The target is a mitotic inducer protein phosphatase from Thermoproteota, or possibly one domain of it. Its site combines a helical stretch rich in acidic residues, which also presents arginines and a tyrosine, with neighboring strands and loops.

Target sequence: MGGKHGKYVYVKRGDGWYVKVRVFKNRPQDSPEKYLVVGPKRREAPITFQVLEEEDLPEEARRALYLV

Our starting antibody Fv: VH: QVQLVQSGAEVKKPGASVKVSCKASGYNITQYSINWMRQAPGQGLEWMGWILPLIDYTKYADKFQGRVTFTLDTSISTAYMELSRLRSDDTAVYYCARLERGTYGLAYWGQGTLVTVSS VL: DVVMTQSPLSLPVTLGQPASISCRSSQSVIGPAGIYYLHWYLQKPGQSPQLLIYKVSNRFSGVPDRFSGSGSGTDFTLKISRVEAEDVGVYYCMQSLHTPYTFGQGTKLEIK

Here is the predicted structure of the unmutated complex.
Amino acid sequence: MGGKHGKYVYVKRGDGWYVKVRVFKNRPQDSPEKYLVVGPKRREAPITFQVLEEEDLPEEARRALYLV
Amino acid sequence: QVQLVQSGAEVKKPGASVKVSCKASGYNITQYSINWMRQAPGQGLEWMGWILPLIDYTKYADKFQGRVTFTLDTSISTAYMELSRLRSDDTAVYYCARLERGTYGLAYWGQGTLVTVSS
Amino acid sequence: DVVMTQSPLSLPVTLGQPASISCRSSQSVIGPAGIYYLHWYLQKPGQSPQLLIYKVSNRFSGVPDRFSGSGSGTDFTLKISRVEAEDVGVYYCMQSLHTPYTFGQGTKLEIK
């Protein structure tokens, strides 16, 4: 599922786009470096990934979703 | 039919700890956060923090940092809030709650657990 | 912390008459997509809070259409077009954008 140092999820943004995010377990909880947006925004999330919505995330991660 | 059912009322002495349970049904508790709130008698609601199991994230409001711990037992679909070094102003009803995706709001609340701290 | 300020704190209302509750946030509660993280809850006597209105103006499932929400910027309003006996309780606005999430002080609605 997730790796030893990170986990991949898709997140549905408030504007309806989906963004793939890597979450690093060993980074500080309040650090923006804990959340890495991977690749471009997409219209759908692949069925093989766990899917969250923007409101499921801490505020630091929510801001990162909109870098793409 | 999402339901959150909490443990019963507790009476504690100052300096003790309390552990409130919140049993979830109707969904997989690893897929959603659990928020914890409290409400002192005759007072408003106060957010204590949340635990997001899917991304291994826990946030405590600064006021409770160092005294509160959130945990999960996924085998029995139950979340726990433990508050230590209790004092009389910790007397409150404690609630667990979960959001409804799409609303951004906390739609599902436990029935509340009264914790009374008295000497 | 974001301070949520409600007025009035006590709201006696005659059955069948309208009621209005205001909420002001000390900071913006608008997320990056332009979505307001601003919600209203009702806590009936002896009960847990229940979600009424989410994202300023959307009624949650099962909430009667006599409840409506509006607002922009930092000023928000909950309206009840015709108060019924079952509407008695304490109303809270709540923001969920900035941690700690914060509630207003509550507005106690009662039938006079």

Residues are numbered sequentially along each chain. Every structure and outcome here is a computed view of the interface, not a laboratory measurement. Each step is compared with the working design, the best so far.

Does heavy-chain I55V/D56L strengthen the hold on the target? No, predicted binding gets far weaker. Heavy-chain I55 rests against target V23 and P58, while heavy-chain D56 meets target K25 and makes a backbone hydrogen bond to Q29. The variant cannot be placed reliably, so its contacts cannot tell us which swap does the harm.

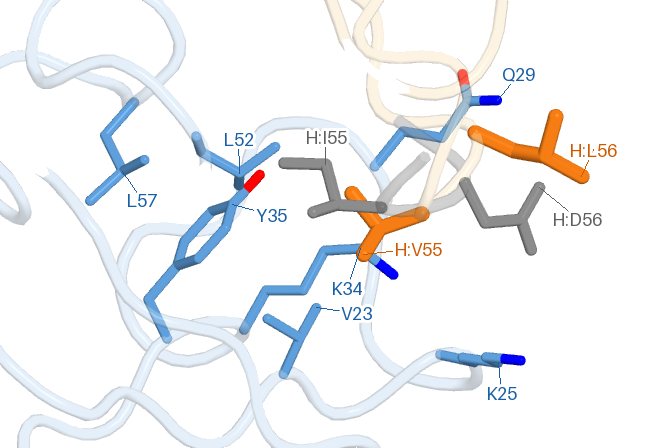
Heavy-chain I55V/D56L near target V23, K25 and Q29, with old side chains gray, new ones orange and target residues blue. In every panel, a dashed line is a polar contact in that particular model; the text goes by what most predictions agree on, which may be fewer bonds.

In which direction does heavy-chain T58Y/Y104L push binding? Sharply downward, in the prediction. Heavy-chain T58 only grazes target Q29, whereas heavy-chain Y104 lies against target E54 and E55. No dependable pose emerges; either losing the ring at 104 or adding one at 58 could be responsible.

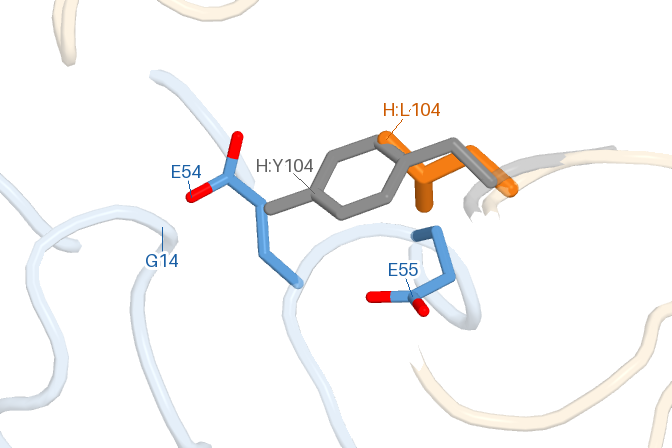
Heavy-chain Y104L, overlaid on the earlier pose, with target E54 and E55.

If heavy-chain L54W/D56T were the only difference from the working design, would binding remain the same? No, it is predicted to fall steeply. Heavy-chain L54 nestles against target K7, Q50 and L52. The new arrangement is uncertain, but tryptophan may be too large there, and threonine removes a negative charge beside target K25.

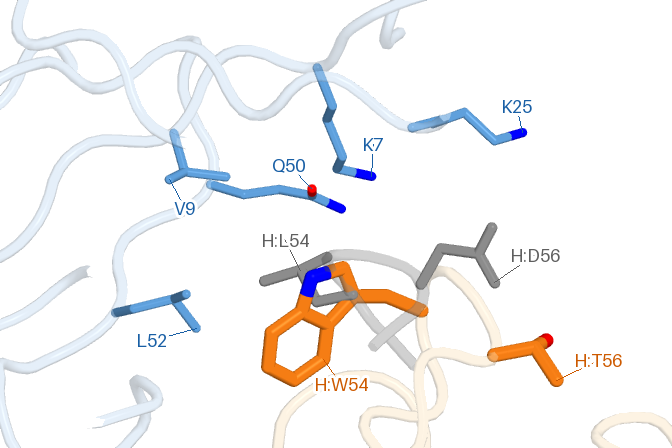
Heavy-chain L54W/D56T, overlaid on the earlier pose, with target K7, K25, Q50 and L52.

Does heavy-chain D56Q with light-chain Y37Q tighten the grip? No, modelled binding gets weaker. The heavy-chain glutamine loses the contact with target K25 and the backbone hydrogen bond to Q29. Light-chain Y37 hydrogen-bonds to target E54 and leans on R62, while its replacement only brushes them. Staying polar is apparently not enough at one or both positions.

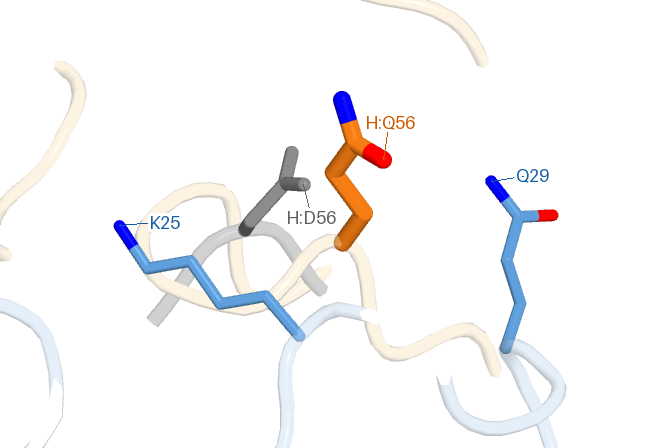
Heavy-chain D56Q with target K25 and Q29.

Which way does heavy-chain G102M with light-chain S96A move binding? Far downward, as computed. Both original residues make backbone hydrogen bonds, heavy-chain G102 to target E53 and E55, and light-chain S96 to target R62. Glycine may permit a close approach that methionine blocks, though there is no trustworthy pose to check this against.

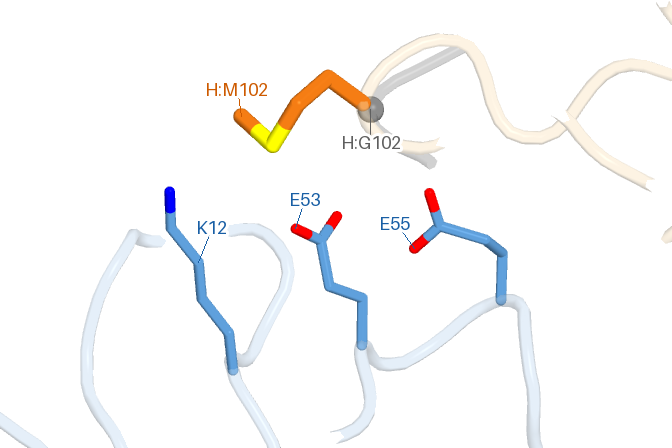
Heavy-chain G102M, overlaid on the earlier pose, with target E53 and E55.

With only heavy-chain Y32K and light-chain L97H changed, would binding stay the same? Yes, roughly so in the prediction. The lysine forms salt bridges to target E53, E55 and D56, where tyrosine has no lasting contact. However, heavy-chain R101 loses its bridge to target D56, and light-chain position 97 loses its backbone hydrogen bond to target R62. Gains and losses plausibly cancel, and neither swap is kept.

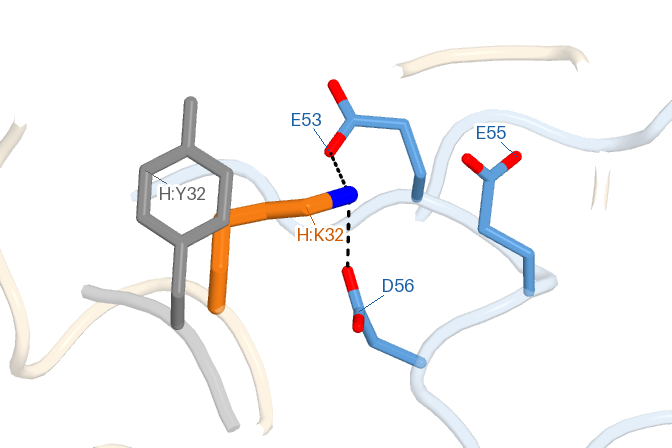
Heavy-chain Y32K with target E53, E55 and D56.

Does heavy-chain W50D with light-chain P32M strengthen binding? No, it is predicted to become much weaker, with no settled pose. Heavy-chain W50 covers target D56, L57 and P58, and light-chain P32 touches target Y66. Replacing a broad ring with an acid beside another acid looks costly, although the methionine may contribute too.

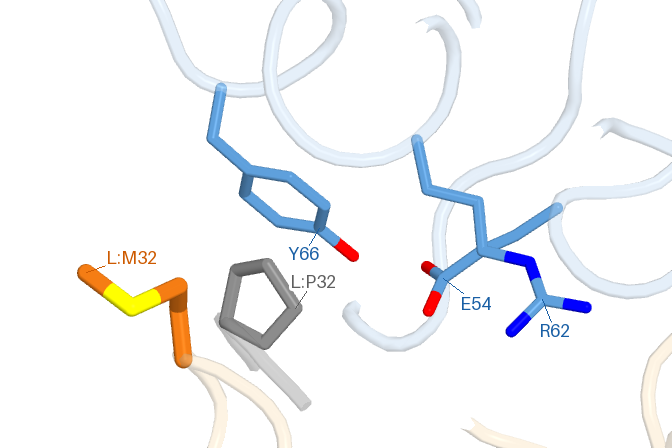
Light-chain P32M, overlaid on the earlier pose, with target R62 and Y66.

Where does heavy-chain Y104F with light-chain A33F send binding? Steeply downward, by prediction. Heavy-chain Y104, beside target E54 and E55, loses just its hydroxyl. Light-chain A33 fits against target G14, D15 and Y66, where a phenyl ring may find no room. The variant's placement is too uncertain to confirm either cause.

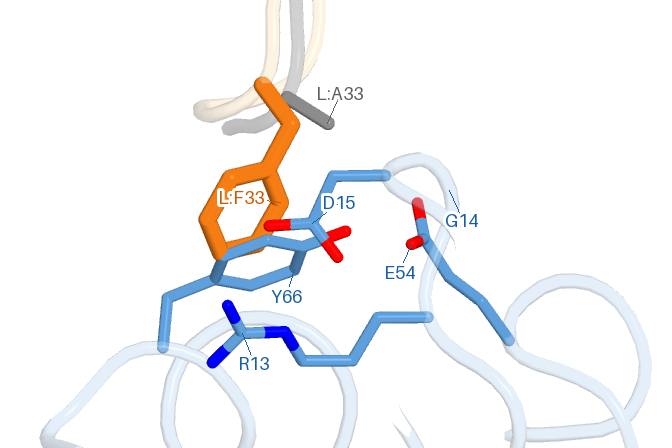
Light-chain A33F, overlaid on the earlier pose, with target G14, D15 and Y66.

If light-chain Y36T/Y101H were the only difference, would binding hold steady? No, computed binding drops greatly. Light-chain position 36 has no stable target contact before or after, but histidine at 101 loses the tyrosine's hydrogen bond to target R62. The salt bridge from heavy-chain R101 to target D56 also disappears, suggesting that the disturbance spreads across the interface.

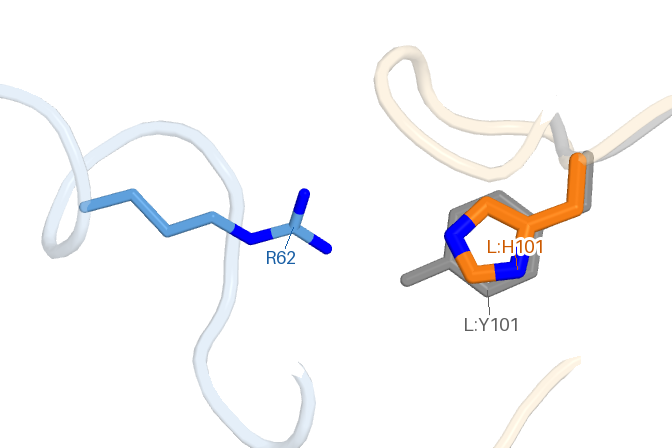
Light-chain Y101H with target R62.

Does heavy-chain T58I/L99K strengthen the hold? Yes, predicted binding improves, and both swaps enter the working design. Heavy-chain L99 simply rests on target E55; lysine keeps that contact and adds a salt bridge. Heavy-chain position 58 skims target Q29 either way. Nearby, heavy-chain R101 gains a hydrogen bond to the backbone of target V51, while heavy-chain W50 loses some packing. Charge pairing is the likeliest explanation, but the swaps are not tested separately.

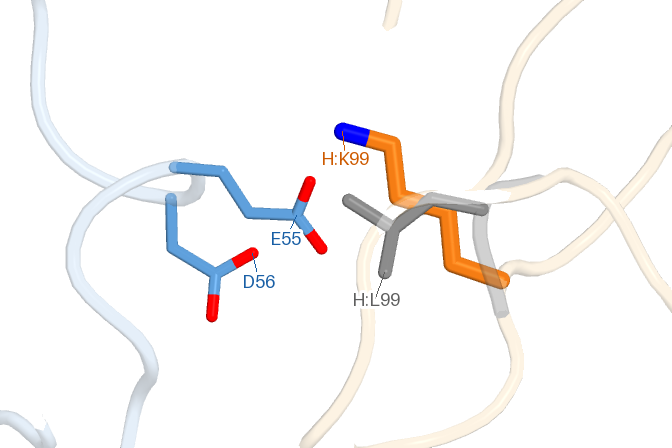
Heavy-chain L99K with target E55 and D56.

In which direction does heavy-chain E100K with light-chain P32F push binding? Upward, as modelled, and both are carried forward. Where proline reaches only target Y66, phenylalanine spreads across R62, R63 and Y66, whose flat groups suit an aromatic ring. Heavy-chain K100 makes no persistent contact, yet replacing a glutamate close to target E53 may ease repulsion. Either swap, or both, could account for the gain.

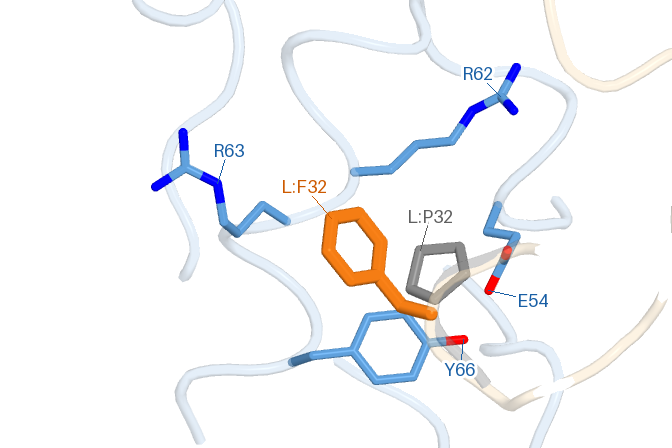
Light-chain P32F with target R62, R63 and Y66.

Would binding remain the same with just heavy-chain Q31N and light-chain I35V? Yes, it is expected to stay about level, so the working design stands. Asparagine preserves the glutamine's hydrogen bond to target Q50. The shorter valine draws back from target G14, a contact that seems to matter little.

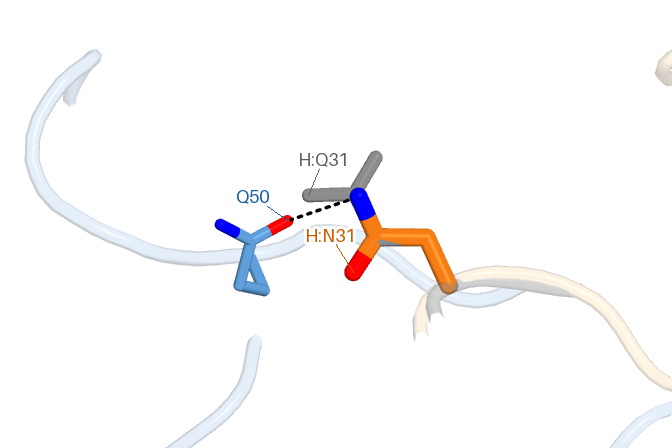
Heavy-chain Q31N with target Q50.

Does light-chain F60A/T99S improve the grip? No, predicted binding stays roughly where it was, and the swaps are set aside. Light-chain position 60 does not engage the target in either form. Serine at 99 loses the backbone hydrogen bond to target E59, apparently at little cost.

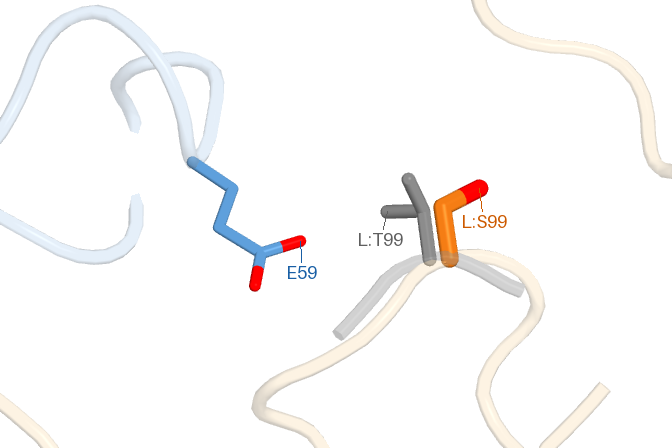
Light-chain T99S with target E59.

Which way does light-chain F32Y/Y37W shift binding? Hardly at all in the prediction, so neither is adopted. Tyrosine covers target R62, R63 and Y66 just as phenylalanine does. Tryptophan trades a hydrogen bond to target E54 for packing against E54, E55 and R62, perhaps offsetting heavy-chain contacts lost with target Q29, D30 and Y35.

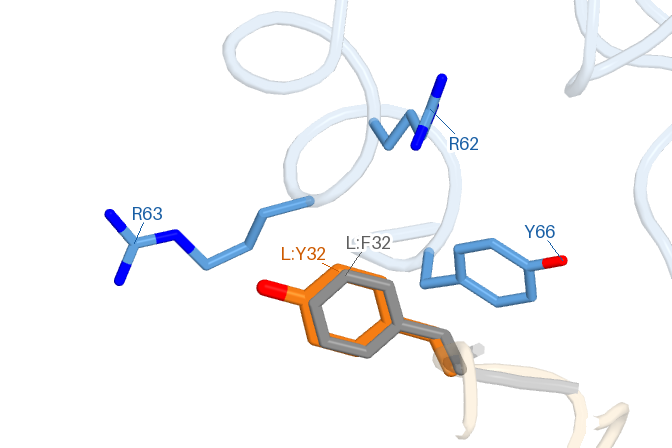
Light-chain F32Y with target R62, R63 and Y66.

If heavy-chain S33A and light-chain I35V were the only differences, would binding be unchanged? Yes, computed binding is much the same, and we keep the working design. Neither side chain at heavy-chain position 33 holds onto the target, and valine again loosens the contact with target G14 without evident penalty.

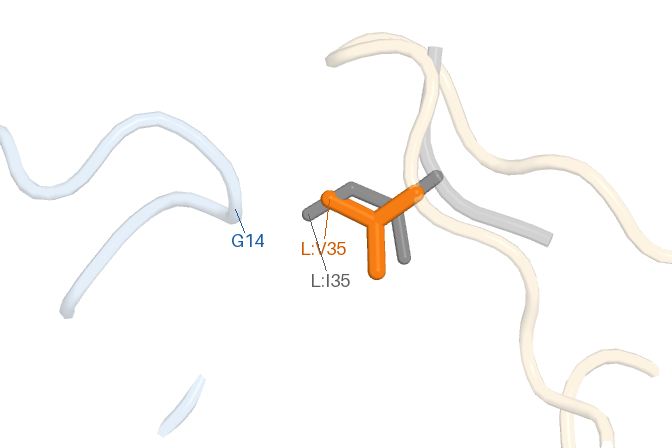
Light-chain I35V with target G14.

Does heavy-chain Q31N with light-chain F60A strengthen binding? No, the prediction stays about where it was, and neither swap is retained. The hydrogen bond from heavy-chain position 31 to target Q50 survives, and light-chain position 60 remains uninvolved, consistent with the earlier steps containing these swaps.

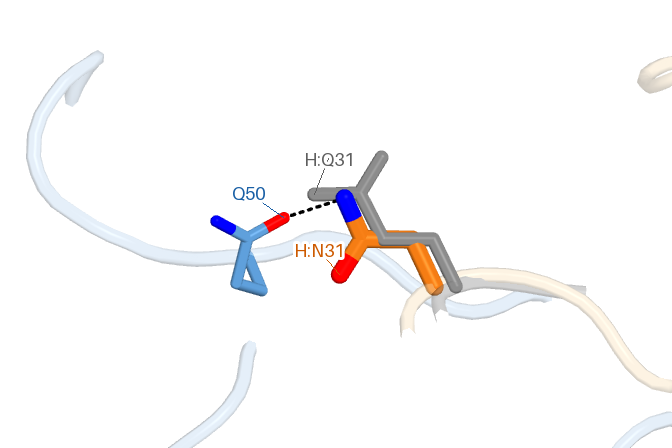
Heavy-chain Q31N beside target Q50.

The best design overall carries heavy-chain T58I/L99K/E100K and light-chain P32F. It is predicted to bind better than the start, with moderate confidence in its modelled interface.

Its sequence: VH: QVQLVQSGAEVKKPGASVKVSCKASGYNITQYSINWMRQAPGQGLEWMGWILPLIDYIKYADKFQGRVTFTLDTSISTAYMELSRLRSDDTAVYYCARKKRGTYGLAYWGQGTLVTVSS VL: DVVMTQSPLSLPVTLGQPASISCRSSQSVIGFAGIYYLHWYLQKPGQSPQLLIYKVSNRFSGVPDRFSGSGSGTDFTLKISRVEAEDVGVYYCMQSLHTPYTFGQGTKLEIK

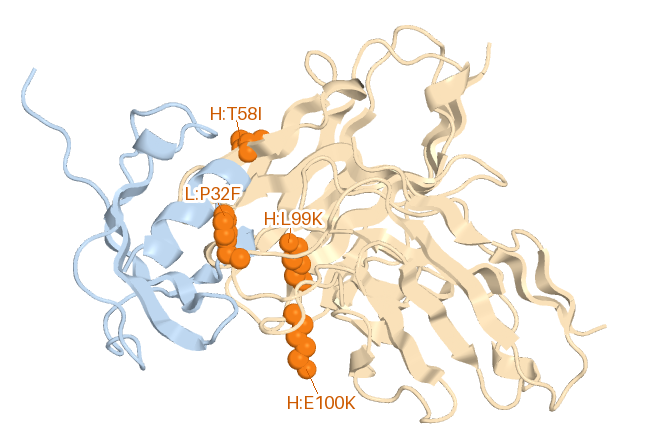
The final complex, with the target pale blue, the binder pale orange and side chains that differ from the start as orange spheres.

So what does this target want from a binder? The predictions favor positive charge near its acidic E53 and E55, with lysines at heavy-chain 99 and 100, and an aromatic ring, phenylalanine or tyrosine, at light-chain 32 against target R62, R63 and Y66. Light-chain 37 also appears to suit a large aromatic. Because the swaps come in pairs, these assignments remain inferences.

The predictions also favor keeping heavy-chain W50, L54, I55 and Y104 for packing, heavy-chain D56 opposite target K25, tyrosine at light-chain 101, and small residues at heavy-chain 102 and light-chain 33. Heavy-chain 31 and 33 and light-chain 35, 60 and 99 tolerate the smaller side chains tried. What they suggest avoiding is bulk where the fit is close, acid facing acid, and new salt bridges that come at the expense of existing contacts.